# Designing a minibinder against a bacterial L,D-transpeptidase domain

How does a small protein grip a surface where oily and aromatic side chains lie among charged ones? Covering nonpolar groups is generally favorable, but stripping water from a charge has a cost. That is the problem posed by our target, a bacterial L,D-TPase catalytic domain-containing protein. All structures and binding outcomes here are computed, not measured.

The target sequence: MKILIIFYLLLISSISYADNSIDIIVVNKSERILYVVKNDKIIKKYEIALGLNPTGHKKKEGDKKTPEGYYFIDGKNSNSKYFLSLHTSYPNFHDKQVSVKNNVNPGEHIAIHGLPSISILSQHLYSKGVDWTDGCIALNNSDMQELWDLTEEGTQIIIKP

The starting binder, which meets it with two helices: MDRYERLAEARRRSERGFESFLRVYGELDGEPTEEELEELREEFEEFLPDYAEFVERRRRRRQ

A model of the two together, with the target as the first chain:
């Protein structure tokens, strides 16, 4: 009895800890879907909005494009003007090389975040299902909360065309 | 744990994420061609230095 309970508690602890860790985030820009992969399975699908100029990879500050490529989450911010924010590692090494070659600023602060704090504007942007950011990836706030809770710093993200 | 071991662990964690992505790839985009798979591997290999730098910077901040 006691030994079985101890194993059960150890099992619960291990499962509980692992349940908060996901394998990778996959963004499909053309579908406007963000996928969460855990234990080699897609466990969540979220609708997303992209930058106002959504086609193609971001190459410079102000182009309103959403990046494409392989990144990771390098910060979490619970005090965002967009509810919650997961900062990506954009620009990566490749982006920086291209920016130097083209003599441009590649931009910074590309994140996954929720909706603006102004509730009427937030509902309007969400209900229209349109791209509205400066290059970030936006979710509605309930989905953003789930994703934020599932995601740790160092989590990988692939952003596909 | 020394620098080499930390970097090896960071690489293994990164490889697990990439392998997991490949295991669901068919569900997302259909079975990849040989060319697509090679391109994905190249992107992953270009990613690793950025991730290794992040791991080392994060460790230094915590000291």
């Amino acid at each position: 009895m006691k030994i079985l309970i101890i194993f059960y508690l150890l099992l619960i602890s291990s499962i509980s800890y692992a349940d908060n860790s996901i394998d990778i985030i996959v963004v499909n820009k053309s579908e406007r879907i963000l996928y969460v992969v855990k234990n080699d399975k897609i466990i969540k699908k979220y609708e997303i909005a992209l930058g106002l100029n959504p086609t193609g990879h971001k190459k410079k500050e102000g182009d309103k494009k959403t990046p494409e490529g392989y990144y990771f989450i390098d910060g979490k911010n619970s005090n965002s003007k967009y509810f919650l924010s997961l900062h990506t590692s954009y620009p990566n090494f490749h982006d920086k090389q291209v920016s130097v070659k083209n003599n441009v600023n590649p931009g910074e602060h590309i994140a996954i975040h929720g909706l603006p704090s102004i509730s009427i504007l937030s509902q309007h942007l969400y209900s229209k299902g349109v791209d509205w950011t400066d290059g970030c990836i936006a979710l509605n706030n309930s989905d953003m909360q789930e994703l934020w809770d599932l995601t740790e710093e160092g989590t990988q993200i692939i952003i596909k065309p | 744990m020394d620098r080499y071991e930390r970097l090896a662990e960071a690489r293994r964690r990164s490889e697990r994420g990439f392998e997991s992505f490949l295991r669901v790839y068919g569900e997302l985009d259909g079975e990849p061609t040989e060319e697509e798979l090679e391109e994905l591997r190249e992107e992953f290999e270009e990613f690793l230095p950025d991730y290794a730098e992040f791991v080392e910077r994060r460790r230094r901040r915590r000291q």

Each variant is made from the baseline, the best design so far, and its edits carry forward only if it improves on that baseline.

1. We begin in the binder's second helix with histidine in place of Phe54, which rests against target Phe72, Asp74, Glu153 and Gly154. Is this variant predicted to bind less or more avidly than the baseline? Less avidly. Histidine gains a hydrogen bond to Glu153 but loses Gly154, suggesting that the bond does not repay the loss of a larger, oilier ring.

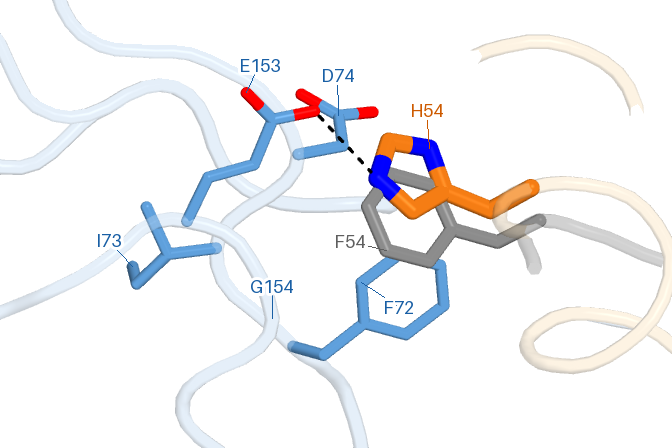
Histidine (orange) in place of binder Phe54 (gray), with target Phe72, Asp74, Glu153 and Gly154 (blue). In every panel, a dashed line is a polar contact in that particular model; the description keeps to bonds found in a majority of the models.

2. Now put valine in place of Phe54, over the same patch. Does the variant lose affinity? Yes, predicted affinity is lost. No reliable bound arrangement emerges; valine is probably too short to cover what the ring covers.

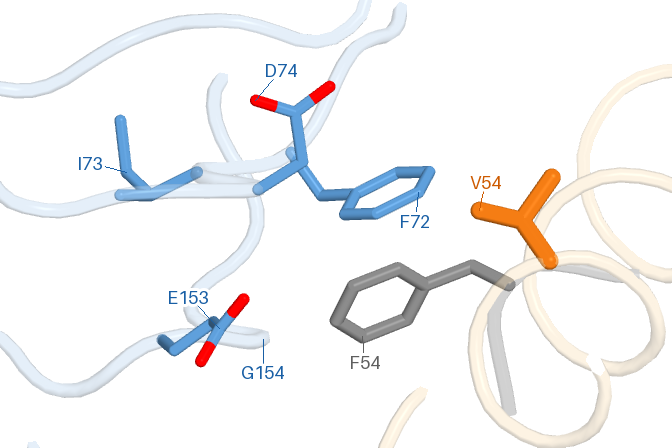
Valine in place of binder Phe54, with target Phe72, Asp74, Glu153 and Gly154.

3. Consider glycine in place of binder Phe44, which leans on target Tyr70. If built, would this variant beat the baseline? Probably not; it is predicted to fall far short. Its placement is uncertain. Glycine removes the ring and tends to loosen helices, and either could matter.

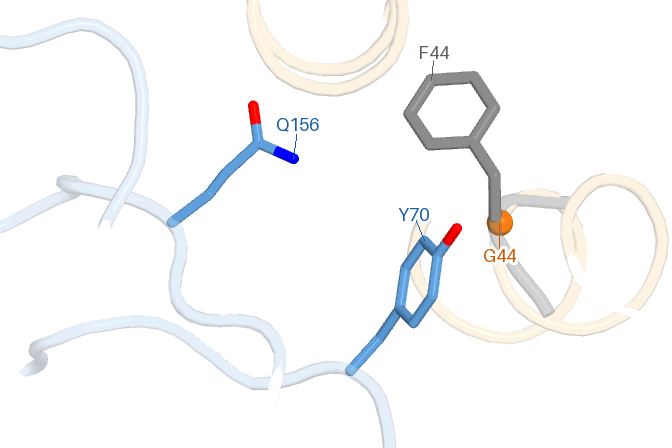
Glycine in place of binder Phe44, with target Tyr70 and Gln156.

4. In the binder's first helix, Val24 nestles among target Val37, Lys41 and Ile42. What happens with leucine in place of Val24? Computed affinity falls. Leucine trades Ile42 for target Asp40, while binder Arg23 stops packing against Asp40. The longer side chain apparently fits less well.

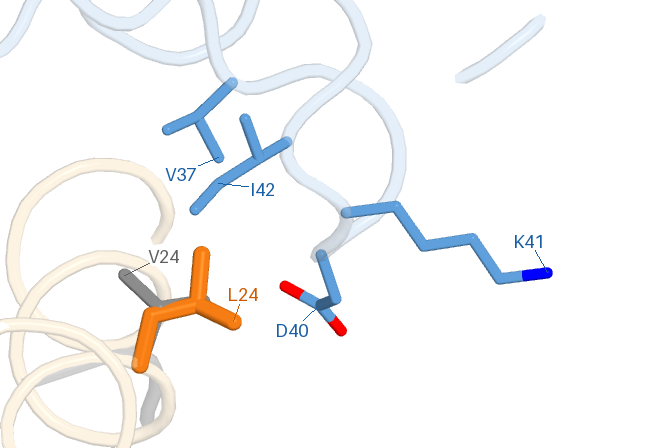
Leucine in place of binder Val24, with target Val37, Asp40, Lys41 and Ile42.

5. With glutamine in place of Val24, among those same neighbors, would you expect weaker or stronger binding? Far weaker, says the prediction. The complex cannot be modelled with confidence, but a polar amide plausibly suits the oily target residues Val37 and Ile42 poorly.

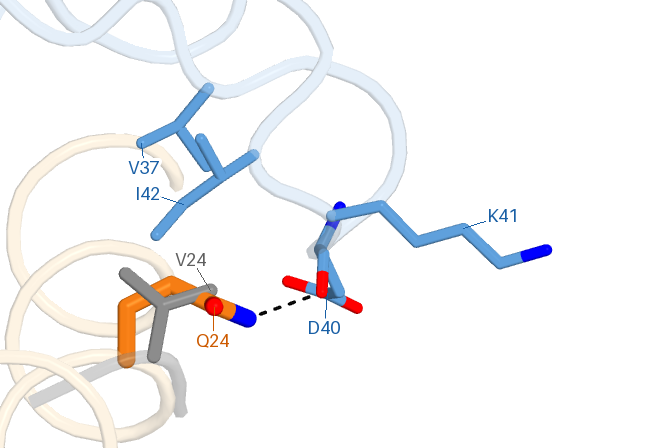
Glutamine in place of binder Val24, with target Val37, Asp40, Lys41 and Ile42.

6. Take valine in place of both binder Tyr25, which grazes target Lys160, and binder Glu27, which lies against target Ile42. Is affinity lost? Yes, the predicted loss is large. No dependable structure shows why, though two added beta-branched residues may weaken the helix.

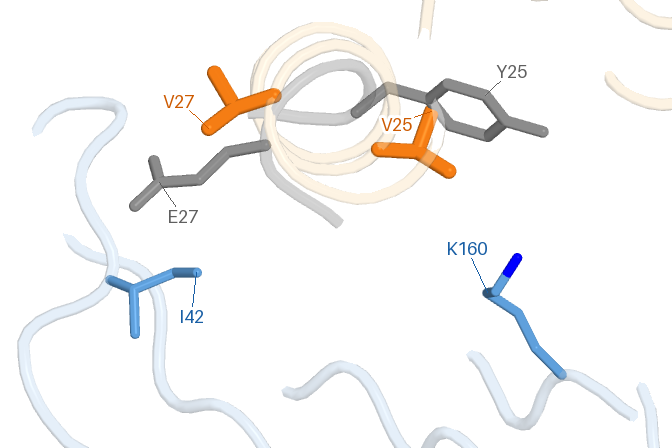
Valines in place of binder Tyr25 and Glu27, with target Ile42 and Lys160.

7. Binder Ser20 hydrogen-bonds to target Asp23 and Asp40, and binder Arg23 forms a salt bridge with that Asp40. Would lysine in place of Ser20, with serine in place of Arg23, beat the baseline? Probably not; predicted binding is weaker. Lys20 takes over the salt bridge and Ser23 still touches Asp40, but Ser20's hydrogen bonds disappear. Moving the charge may not compensate for them.

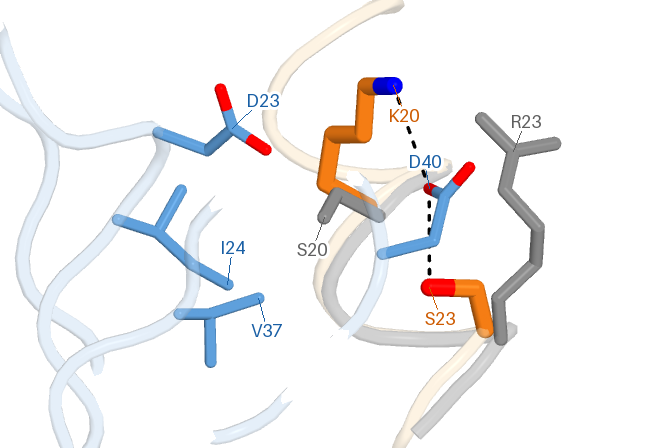
Lysine in place of binder Ser20 and serine in place of Arg23, with target Asp23, Ile24 and Asp40.

8. Binder Tyr51 covers target Phe72 and Gly154, while binder Val24 sits by target Val37 and Ile42. What follows from alanine in place of Val24 and glutamate in place of Tyr51? Predicted affinity falls sharply. The binder has no clear placement, perhaps because both helices lose nonpolar surface at once.

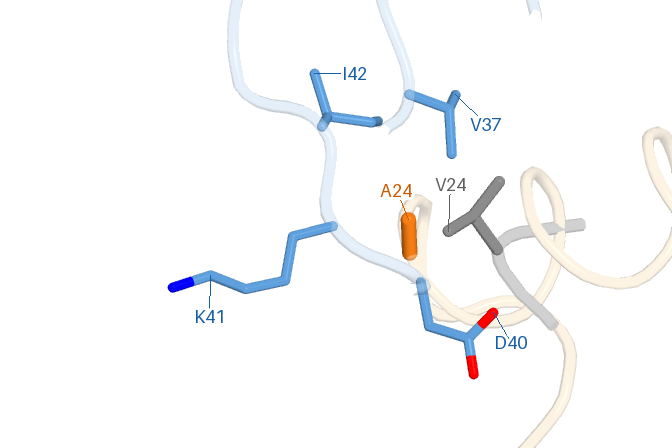
Alanine in place of binder Val24, with target Val37, Asp40, Lys41 and Ile42.

9. Try tyrosine in place of binder Phe47, which contacts target Tyr70, Tyr71, Phe72 and Gln156. Can you tell me whether it binds less or more avidly? About equally, by prediction. The ring keeps the same partners, so the hydroxyl seems tolerated. Elsewhere, binder Glu43 picks up target Tyr70, and binder Phe54 lets go of target Glu153. The baseline keeps Phe47.

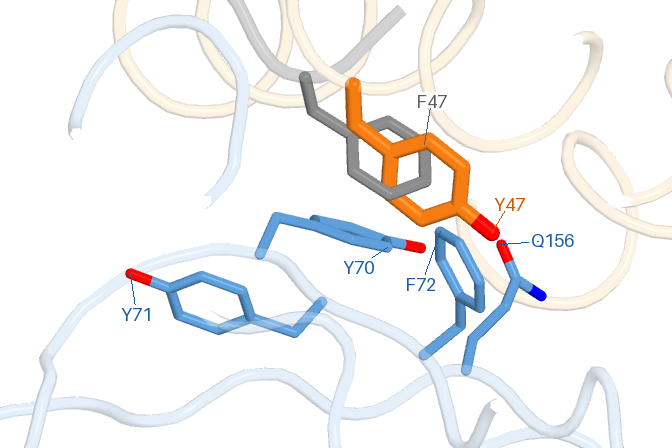
Tyrosine in place of binder Phe47, with target Tyr70, Tyr71, Phe72 and Gln156.

10. Binder Phe18 meets target Tyr70, and binder Tyr51 meets target Phe72 and Gly154. Does valine in place of Phe18, with leucine in place of Tyr51, cost affinity? Yes, a great deal of computed affinity. The bound geometry is unresolved. Both replacements are oily, so ring size or shape probably matters at one or both positions.

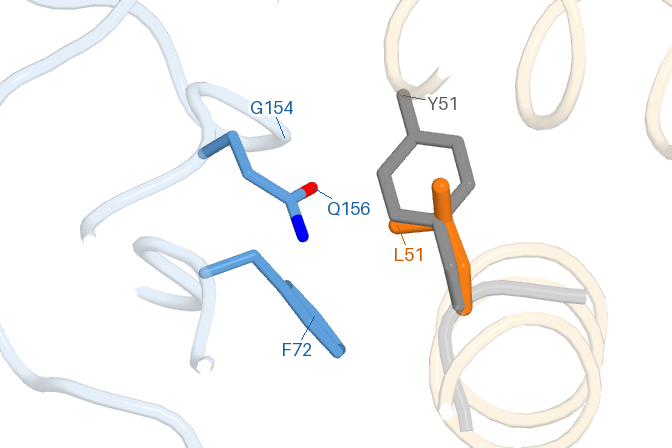
Leucine in place of binder Tyr51, with target Phe72, Gly154 and Gln156.

11. Binder Phe21 touches target Ile24, Val26, Ile158 and Lys160, and binder Phe54 covers the patch around target Phe72. Would leucine in place of Phe21, with tryptophan in place of Phe54, beat the baseline? Most likely, yes: predicted binding improves, and both edits carry forward. Leucine keeps only Ile24 and Ile158, tryptophan retains all of Phe54's partners, and binder Glu43 gains target Tyr70. The broader ring may cover its patch better, though neither edit is tested alone.

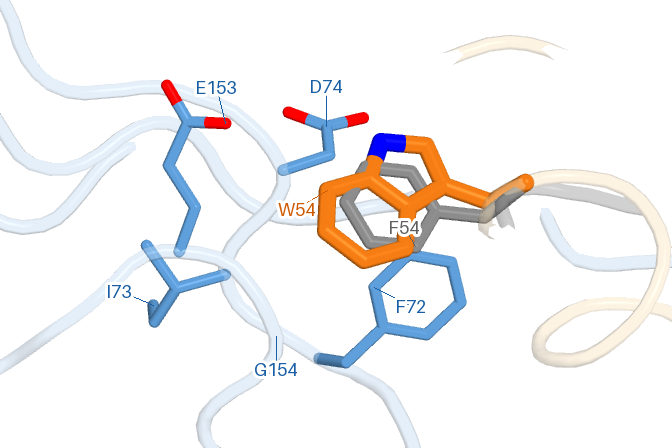
Tryptophan in place of binder Phe54, with target Phe72, Asp74, Glu153 and Gly154.

12. What happens with tryptophan in place of binder Val24, beside target Val37 and Ile42, and asparagine in place of binder Trp54, over the target's Phe72 patch? Modelled affinity drops steeply. No convincing complex emerges; one edit may crowd its site while the other leaves its patch uncovered.

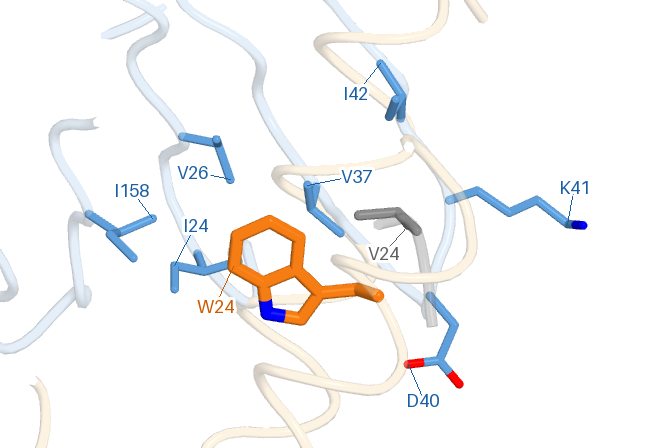
Tryptophan in place of binder Val24, laid onto the earlier design's pose, with target Ile24, Val26, Val37, Ile42 and Ile158.

13. Binder Gly17 skims target Asp23, Ile24, Tyr70 and Gln156. Binder Asp50 contacts target Asn92 and Phe93, hydrogen-bonding to the latter's backbone. With glutamine in place of Gly17 and leucine in place of Asp50, is binding less or more avid? Far less, in the prediction. The new contacts are uncertain, but glutamine may lack room, and leucine's side chain cannot make that hydrogen bond.

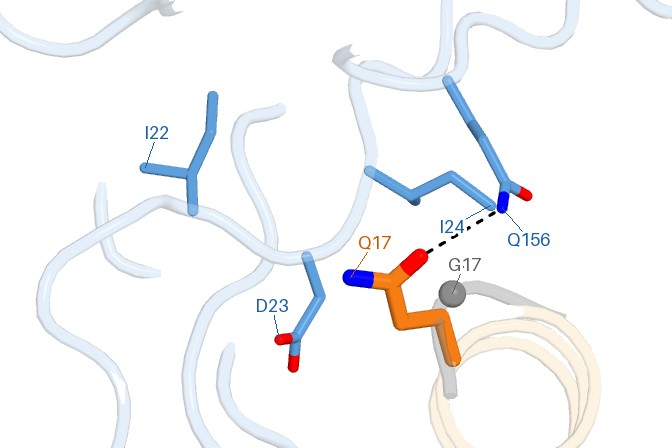
Glutamine in place of binder Gly17, with target Ile22, Asp23, Ile24 and Gln156.

14. Now take only valine in place of binder Tyr51, the ring on target Phe72 and Gly154. Does affinity suffer? Yes, it is predicted to suffer badly. Valine scarcely reaches Phe72 and loses Gly154, although binder Arg13 now touches that glycine. This single edit suggests that position 51 needs the ring's reach.

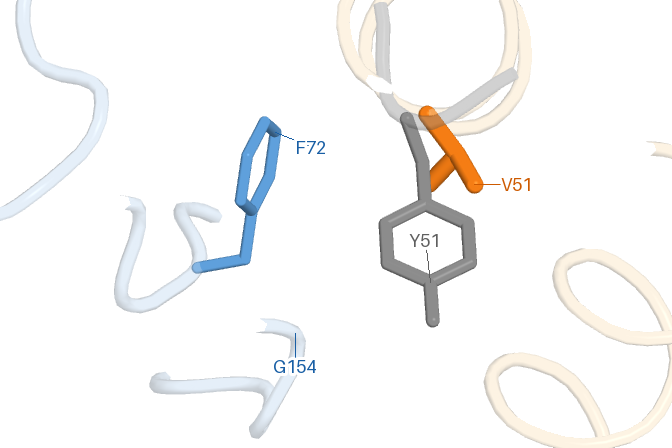
Valine in place of binder Tyr51, with target Phe72 and Gly154.

15. In this baseline, binder Arg23 rests on target Asp40, and binder Glu43 on target Tyr70. Would aspartate in place of Arg23, with phenylalanine in place of Glu43, come out ahead? Probably not; it is computed to trail far behind. Without a trustworthy structure, we can only suspect repulsion between the aspartates or crowding near Tyr70.

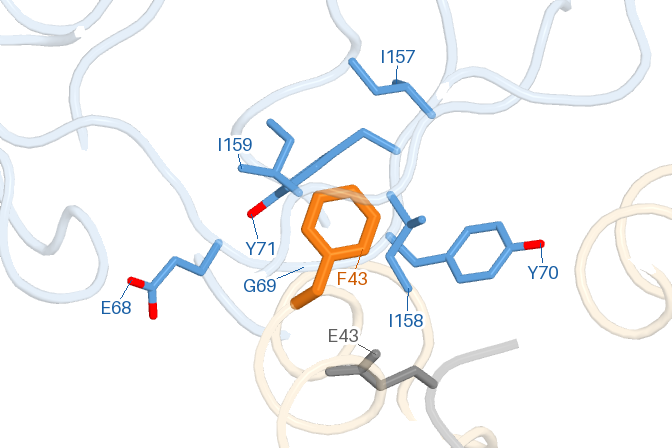
Phenylalanine in place of binder Glu43, laid onto the earlier design's pose, with target Gly69, Tyr70, Tyr71 and Ile158.

16. What happens with lysine in place of binder Arg23, against target Asp40, and isoleucine in place of binder Glu46, which only brushes target His94? Predicted affinity rises, and both edits join the baseline. Lysine forms a salt bridge with Asp40, and isoleucine settles against His94. Charge pairing, added packing or both could be responsible.

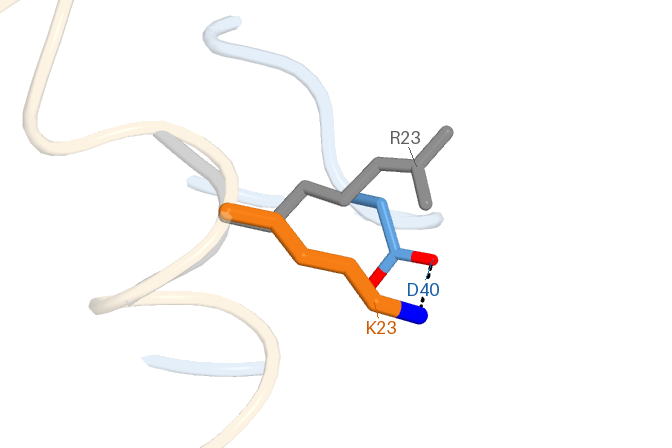
Lysine in place of binder Arg23, with target Asp40.

17. Binder Arg13, paired with target Glu152 in the starting design, now just grazes target Gln156. With tyrosine in place of Arg13, does the variant bind less or more avidly? More avidly, by prediction, and the edit is kept. Tyrosine also hardly reaches Gln156, so its own contacts do not explain the gain. Binder Tyr51 acquires a hydrogen bond to the backbone of target Gly154, possibly an indirect benefit.

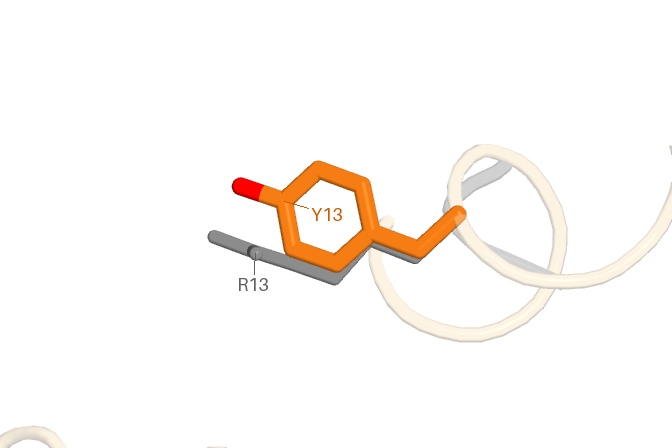
Tyrosine in place of binder Arg13, with no target residue close enough to be drawn.

The best design combines Tyr13, Leu21, Lys23, Ile46 and Trp54, and is predicted to bind far better than the start, with a confidently modelled interface.

Its sequence: MDRYERLAEARRYSERGFESLLKVYGELDGEPTEEELEELREEFEIFLPDYAEWVERRRRRRQ

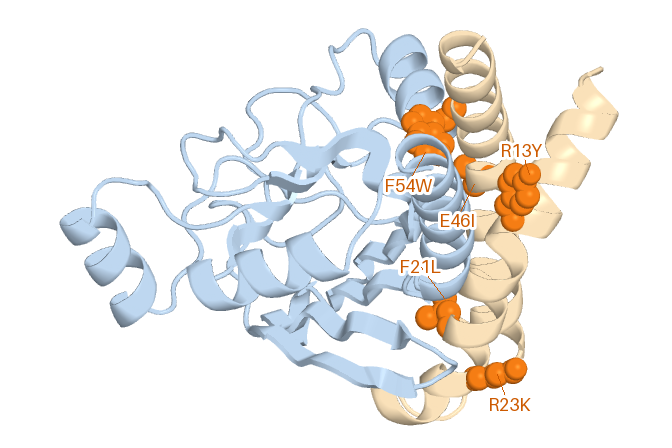
The final complex, with the target pale blue, the binder pale orange and side chains that differ from the start as orange spheres.

So what does this target want? On the binder's second helix, the predictions favor aromatic rings over target Tyr70, Phe72 and Gly154: Phe44, phenylalanine or tyrosine at 47, Tyr51, and a large ring at 54. On the first helix, they favor compact, nonpolar Val24 beside target Val37 and Ile42, and Tyr13 for reasons that remain unclear.

Paired edits give more tentative support for binder Leu21 against target Ile24 and Ile158, binder Phe18 against target Tyr70, and binder Ile46 against target His94. They likewise favor keeping the hydrogen bonds of binder Ser20 and Asp50, and a positive charge at binder position 23 facing target Asp40.

The predictions argue against shrinking the second helix's rings or putting a longer or polar side chain at binder position 24. Less certainly, they discourage bulk at binder Gly17 and an acid opposite target Asp40.